# Editing a minibinder against an MmcQ/YjbR family protein

The target is an MmcQ/YjbR family DNA-binding protein from an Acidobacteriota bacterium, possibly a single domain of it. The site of interest combines loops with neighboring strands and a helical segment. The binder is a helical minibinder of 84 residues.

Target sequence: MSYEAMRRLALALPGVEEGTCYGTPAWRVAGKLFARLREDGALVLRTDLDERERLMSSDPEAFYVTDHYLAYPWVLVRLSNVRRDRLRALIDSAWQRSAPKTLRADVGPRGKKA

Starting binder: MSRRDRLERRLKRLMREMDRLFLKIEKGSENREILTKAYALLLIAEFDLDKNPNDDELDRIEKVIDEGREIFREVRRLEREAAQ

Predicted starting complex, target first:
């Protein structure tokens, strides 16, 4: 999965703002960070601790964590080792965990079409 | 203005200053790695501020911000000396 394809997935979601962090991209919704790129190319993605453990157990080549994040609900993703459909689901989930209720309600049953 | 809001303002200001300093530091250098780790801790503090922190949690967050400020000042000092 390429960076540009991942970037398009993030920006397709409602209310997503792109900024920079260490000269690399970061994505926020309503001011809340849900994804950022590291200088080494890894994606830091909002999750929960149980899901992180499942991801790392099922696919350790794609998902890992560093000491800074152990107690916090974030996972590191090797983009080259994750398929588009799986990454889309993970980005959508990260957004859902950070987006305000009003934005989530607008995406309800109708879904958003660009 | 609440204590939480004042801490958030201080945190965001520090993060902007770190972002500006970061761009001047050579990739792969020790100073860049130090600043990167400090910034990661500030991103975690930002996350914690959004969870309706109580006073004890605000004390801990403030310590993280204060420590980040000290790291920022030290890295800035070292970078200025290296540029002379």
């Amino acid at each position: 999965m390429s960076y540009e394809a991942m970037r398009r997935l993030a920006l397709a979601l409602p209310g997503v703002e792109e900024g920079t962090c260490y000269g690399t991209p970061a994505w926020r919704v309503a001011g809340k960070l849900f994804a950022r790129l590291r200088e080494d190319g890894a994606l830091v993605l909002r999750t929960d601790l149980d899901e992180r453990e499942r991801l790392m157990s099922s696919d350790p080549e794609a998902f890992y964590v560093t000491d800074h994040y152990l107690a916090y609900p974030w996972v590191l993703v090797r983009l080259s080792n994750v398929r588009r459909d799986r990454l889309r689901a993970l980005i959508d989930s990260a957004w859902q965990r950070s987006a305000p209720k009003t934005l989530r309600a607008d995406v309800g049953p109708r879904g958003k079409k660009a | 203005m609440s204590r939480r809001d004042r801490l958030e303002r201080r945190l965001k200001r520090l993060m902007r200053e770190m972002d500006r300093l970061f761009l001047k530091i050579e990739k792969g250098s020790e100073n860049r790695e130090i600043l990167t780790k400090a910034y990661a801790l500030l991103l975690i503090a930002e996350f914690d501020l959004d969870k309706n922190p109580n006073d004890d949690e605000l004390d801990r967050i403030e310590k993280v911000i204060d420590e980040g400020r000290e790291i920022f000042r030290e890295v800035r000092r070292l970078e200025r000396e290296a540029a002379q």

On the target, the site runs from T20, C21, Y22 and G23 to an aromatic cluster of H68, Y69, Y72 and W74, with K32, L33 and E39 also contributing. All structures here are models, and every effect on binding is a computed estimate that no experiment has checked.

Each candidate is made from the current lead, the best design so far, and compared with it. Edits always refer to the binder. The first lead is the starting design, which the modeling cannot place reliably on the target.

## The binder's second helix

The first candidate, F47Y, comes out behind in the prediction. It adds a hydroxyl to an aromatic ring on helix 2, but neither version docks reliably, so no contact explains the difference.

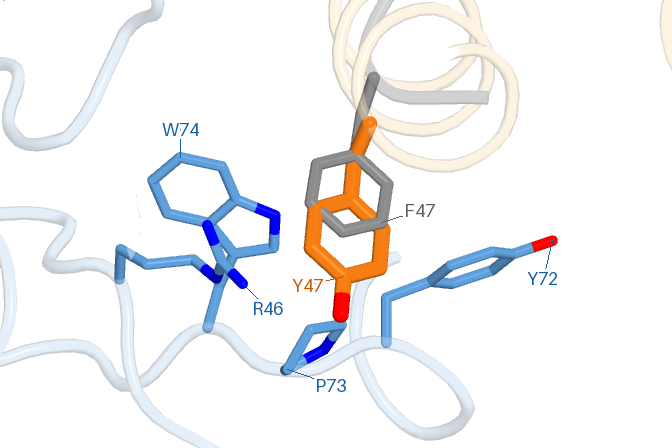
F47Y near target R46, Y72, P73 and W74, with the old side chain in gray, the new one in orange and target residues in blue. These views use one predicted model apiece and draw its polar contacts as dashes; the text follows the consensus of the predictions, so the two can differ.

R32Q is predicted to be harmful. A long, positive side chain becomes a shorter, neutral amide, and the binder's placement remains uncertain.

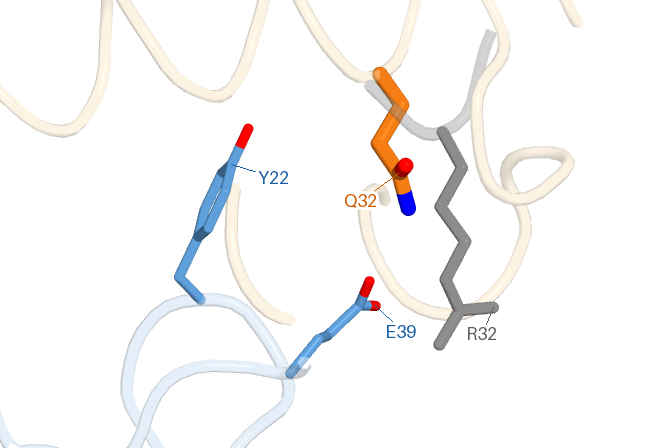
R32Q with target Y22 and E39.

The pair R32H/K37G scores below the starting design. It gives up positive charge and introduces glycine, which tends to loosen helices. No dependable complex emerges, and the two effects cannot be separated.

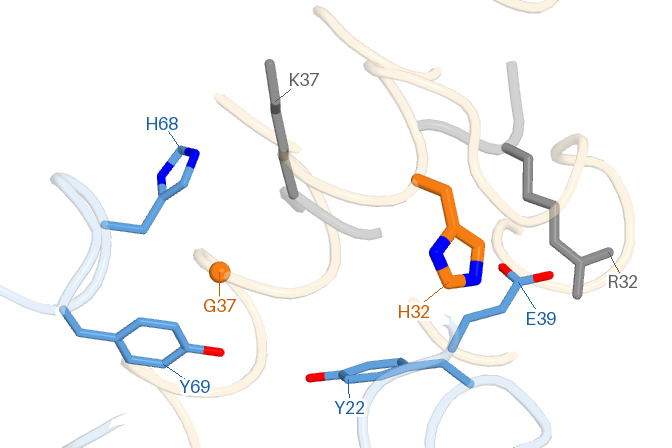
R32H/K37G with target Y22, E39, H68 and Y69.

With K37Y/Y39L, the candidate falls behind in the prediction. Helix 2 gains a ring at one position and loses one at another, without settling on the target.

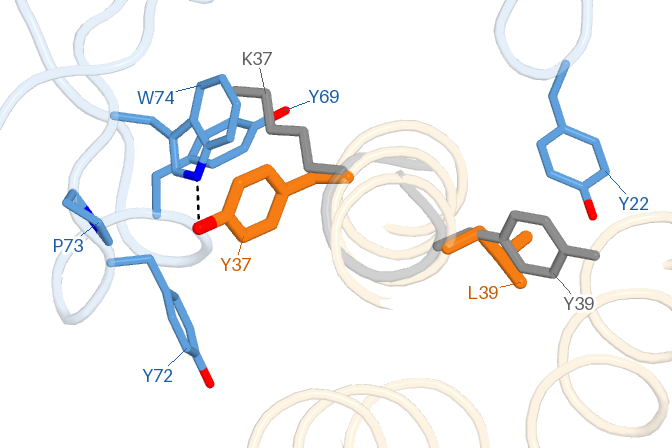
K37Y/Y39L with target Y22, Y69, Y72, P73 and W74, the old binder overlaid on the new pose.

E46Y, which trades an acid for an aromatic ring, is predicted to be harmful. The docking is too uncertain to suggest why.

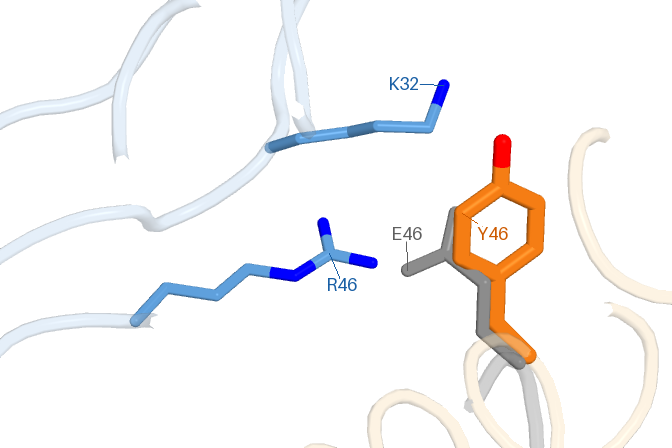
E46Y with target K32 and R46, the old binder overlaid on the new pose.

Removing a side chain altogether with R32G scores below the starting design. There is still no trustworthy interface to interpret.

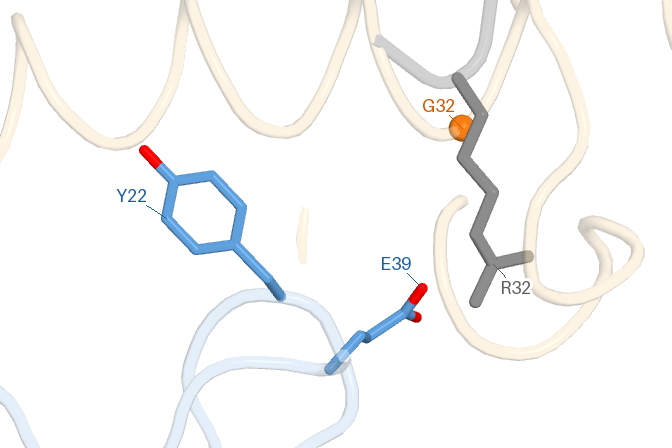
R32G with target Y22 and E39.

I44H comes out ahead in the prediction and becomes the current lead. The binder now takes a defined position, in which H44 hydrogen-bonds to the backbone of target H68 and rests against target H68 and Y72. Isoleucine offers only a hydrocarbon surface, whereas histidine combines a flat ring with polar nitrogens. That combination plausibly suits an aromatic patch with an accessible backbone group.

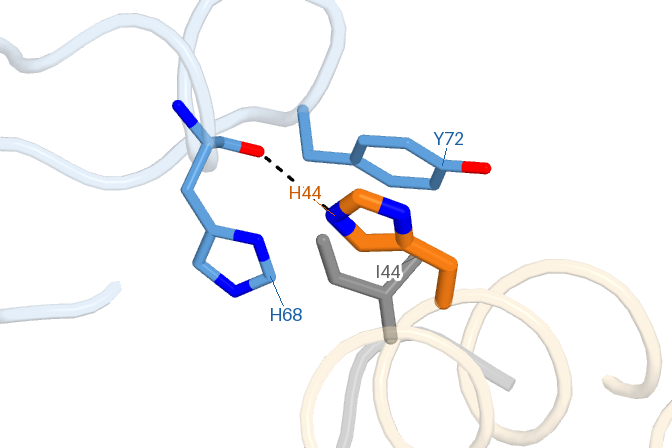
I44H with target H68 and Y72.

## Positions around the target's Y22 loop

F22W scores far below the current lead. Binder F22 lies against target Y22, and with tryptophan in its place the complex is no longer well defined. The position may be closely fitted to a plain phenyl ring, leaving little tolerance for a larger, more polar one.

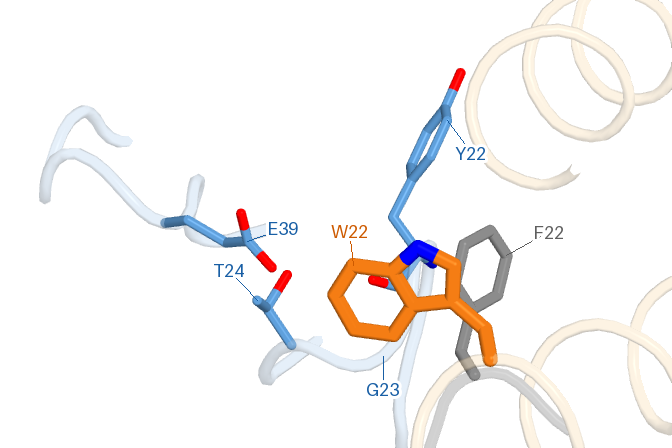
F22W with target Y22, G23, T24 and E39, the variant overlaid on the earlier pose.

R32Y/A40F is predicted to be very harmful. In the lead, binder R32 forms a salt bridge with target E39 and a hydrogen bond to the backbone of target Y22. Binder A40 sits against target Y22 and H68, hydrogen-bonding to Y22 through its own backbone. The candidate loses its reliable placement, which could reflect the missing charge, crowding by phenylalanine, or both.

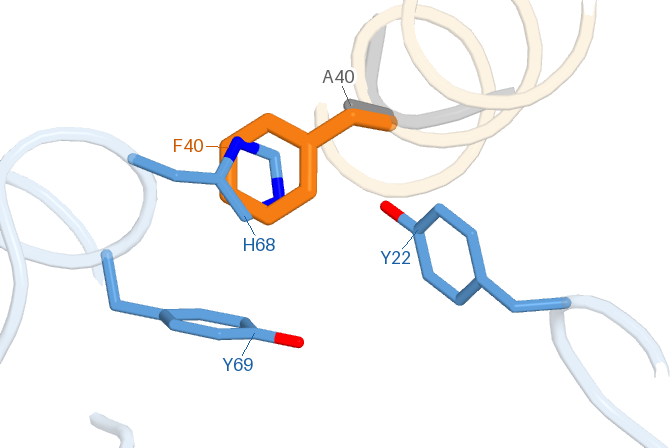
A40F with target Y22, H68 and Y69, the variant overlaid on the earlier pose.

D19E/A40P is predicted to be harmless but no help, and the lead is unchanged. Binder D19 touches target T20 and hydrogen-bonds to the Y22 backbone. The longer E19 instead lies along C21 and Y22 and bonds to the backbone of both Y22 and G23. Binder P40 gives up Y22 and meets target H68, Y69 and Y72.

The whole binder shifts, gaining contacts through L35, K37 and L43 while T36 and L43 leave target Y22 and H44 loses its packing with H68. The gains and losses appear to cancel.

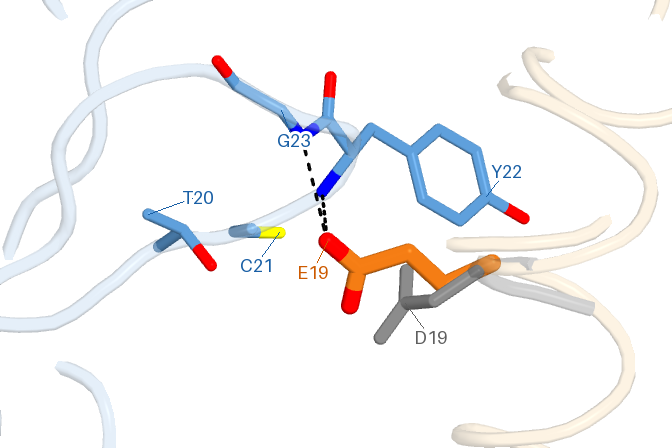
D19E with target T20, C21, Y22 and G23, the old binder overlaid on the new pose.

L43F scores above the current lead and is carried forward. Leucine here touches target C21, Y22 and L33, and phenylalanine keeps these while reaching Y69 and W74. The larger ring probably fills this hydrophobic, aromatic surface better, enough to outweigh the loss of the hydrogen bond from binder A40's backbone to target Y22.

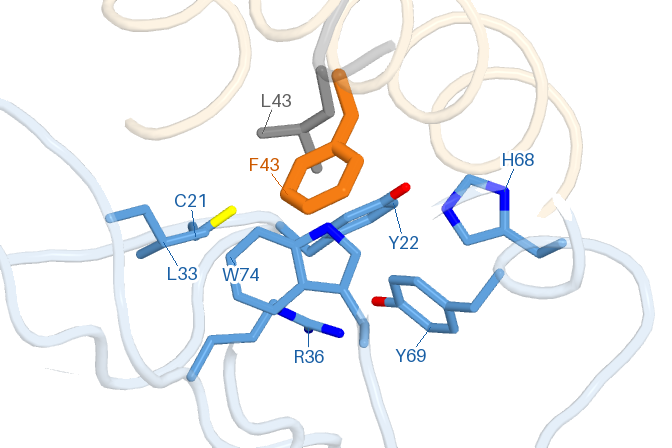
L43F with target C21, Y22, L33, Y69 and W74.

The candidate carrying D19N/A40D comes out far ahead in the prediction and takes over as lead. Binder A40 was only touching target Y22, whereas D40 hydrogen-bonds to it and also contacts H68. A short carboxylate is a natural partner for a tyrosine hydroxyl. Binder N19 keeps the bond to the target's Y22 backbone, drops the one to G23, and moves from T20 to C21, while binder L23 gains contact with G23. The new contacts at position 40 are an appealing explanation, but removing the charge at 19 may also matter.

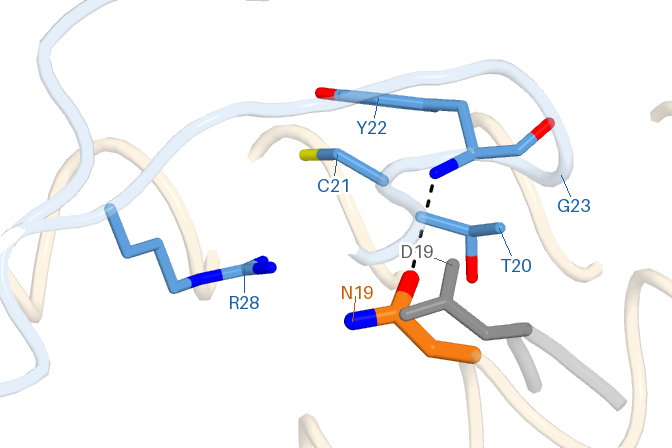
D19N with target T20, C21, Y22, G23 and R28.

## The middle of helix 2 and the end of helix 1

D40S/H44Y scores far below the current lead. Binder Y44 reproduces the histidine's contacts, hydrogen-bonding to the backbone and side chain of target H68 and lying against H68 and Y72. Binder S40 still bonds to target Y22 but no longer fits snugly against Y22 or H68, and binder L23 leaves G23. The lost packing may contribute, although the bulkier tyrosine cannot be cleared. Keeping these hydrogen bonds is evidently not enough.

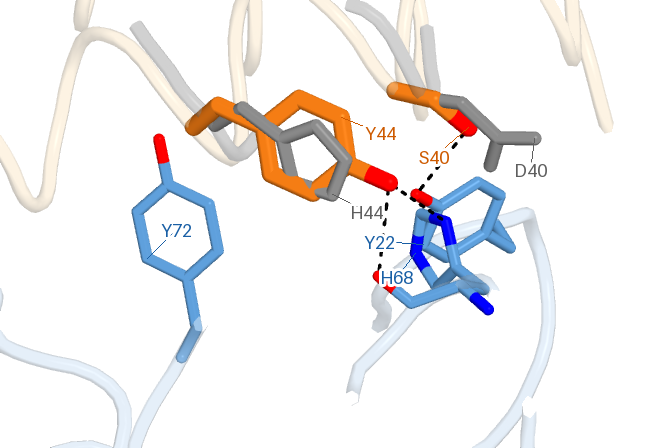
D40S/H44Y with target Y22, H68 and Y72.

L23D is predicted to be harmful. Binder L23 covers target G23, which the aspartate only grazes. Glycine leaves the backbone exposed, and a nonpolar side chain probably covers it better than a shorter, charged one that prefers water.

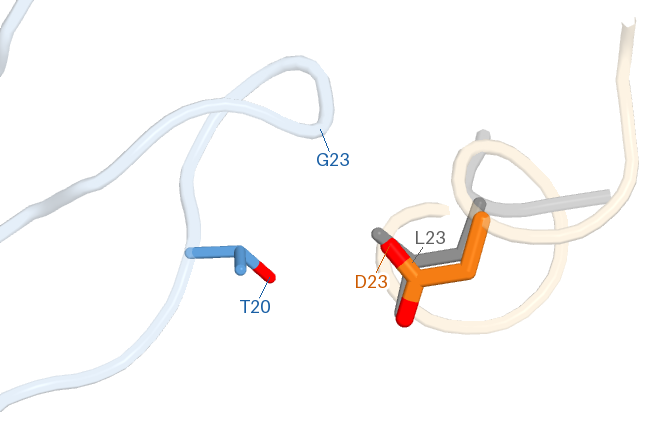
L23D with target T20 and G23.

The reversal H44I falls far behind in the prediction. The histidine's hydrogen bonds to target H68 and its ring contacts with H68 and Y72 give way to a complex with no dependable arrangement. Even with the later edits in place, isoleucine does not hold the binder there, which supports an anchoring role for H44.

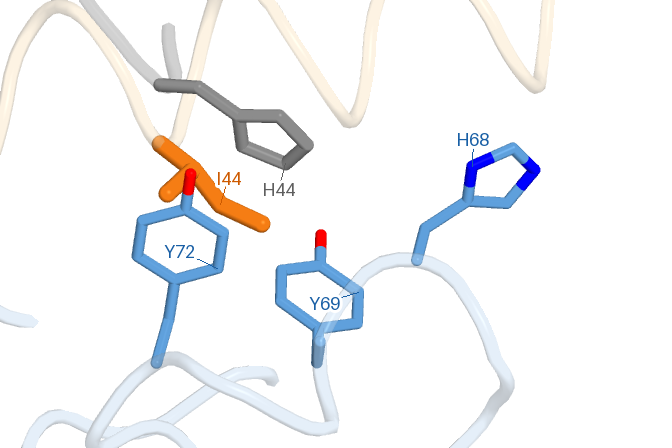
H44I with target H68, Y69 and Y72.

## The flanks of the interface

K27L/F47Q is predicted to be helpful and becomes the current lead. Binder residue 27, in a loop, touches target E39 as either lysine or leucine. On helix 2, F47 lay against target R46, Y72 and P73, whereas Q47 contacts Y72 and W74 and hydrogen-bonds to W74. Binder F43 also gains target H68 and gives up C21 and L33. Glutamine may suit this spot because its amide can pair with the tryptophan's ring NH, but the two edits share the result.

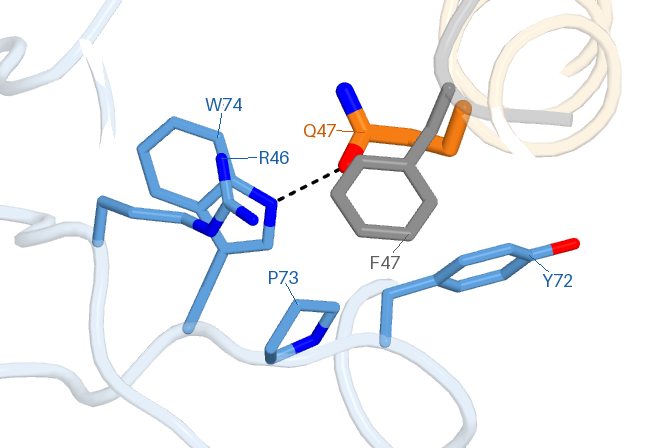
F47Q with target R46, Y72, P73 and W74.

F22Y comes out far behind in the prediction. Binder F22 sits against target Y22 and G23, and adding just a hydroxyl leaves the docking uncertain. Together with the tryptophan result, this suggests a position that accepts little extra size or polarity.

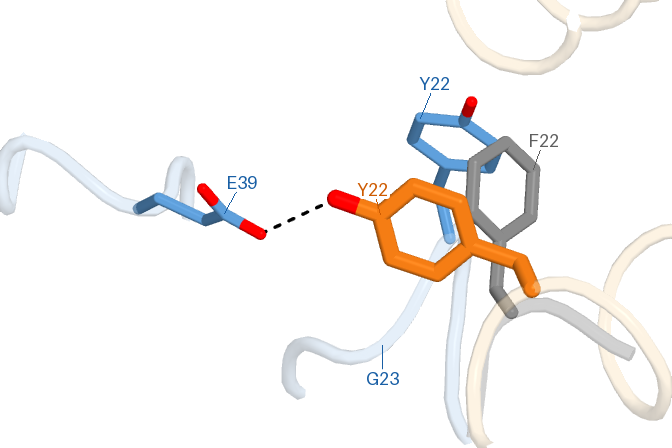
F22Y with target Y22, G23 and E39.

Q47F/D66E scores below the current lead. Binder F47 returns to target R46, Y72 and P73, the hydrogen bond to W74 disappears, and binder F43 loses H68. Binder K12 and N19 gain hydrogen bonds to the backbone of target G31 and T20, respectively, but binder R4 comes close to the like-charged target K32. Position 66, on helix 3, has no lasting target contact with either residue. The result therefore points toward glutamine at 47, though an indirect effect of D66E remains possible.

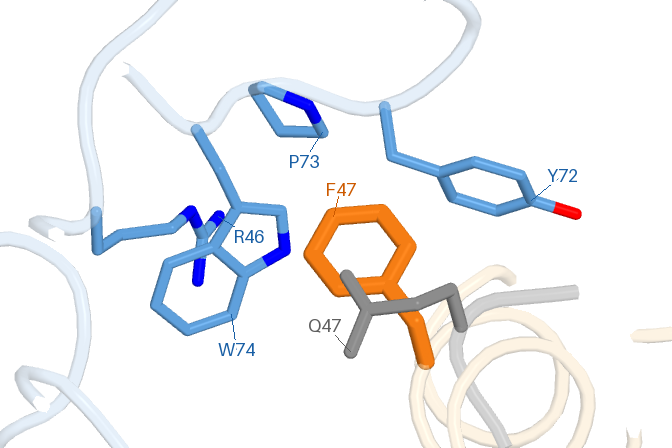
Q47F with target R46, Y72, P73 and W74.

R32Y on its own is predicted to be very harmful. Binder R32 bridges target E39 and the Y22 backbone, and with tyrosine the binder loses its defined position. Arginine's reach and positive charge both seem suited to that task. This edit could also account for the earlier R32Y/A40F result, leaving the effect of A40F unknown.

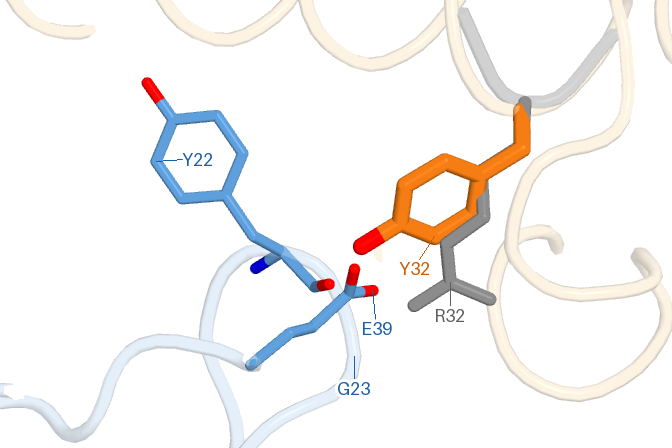
R32Y with target Y22, G23 and E39, the variant overlaid on the earlier pose.

## The resulting design

The best design overall carries D19N/K27L/A40D/L43F/H44I's reverse, or written from the start, D19N/K27L/A40D/L43F/I44H/F47Q. It comes out far ahead of the starting design in the prediction, with a confidently modeled interface.

Final binder: MSRRDRLERRLKRLMREMNRLFLKIELGSENREILTKAYDLLFHAEQDLDKNPNDDELDRIEKVIDEGREIFREVRRLEREAAQ

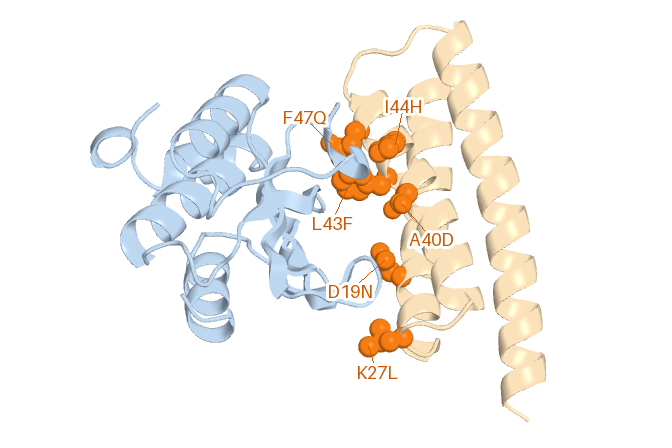
The whole final complex, with the target in pale blue, the binder in pale orange and the side chains that differ from the start as orange spheres.

## What this target wants from a binder

Around target Y22, the predictions favor nonpolar cover combined with well-placed polar groups. Binder F22 and L23 cover the loop, and R32 links its backbone to target E39. Binder N19 and D40, favored as a pair, hydrogen-bond to the backbone and side chain of Y22, respectively. Binder T36 and Y39 also lie against it.

At the target's aromatic cluster, the predictions favor phenylalanine at binder position 43, a hydrogen-bonding ring such as histidine at 44, and probably glutamine at 47 to meet W74. Binder D48 bonds to target Y72 and D50 forms a salt bridge with target K32, though neither was varied.

The models argue against enlarging binder F22 or making it polar, putting an acid at 23, replacing R32, restoring isoleucine at 44, and combining serine at 40 with tyrosine at 44. Although the site is rich in aromatic residues, the predictions favor added rings only where they fit.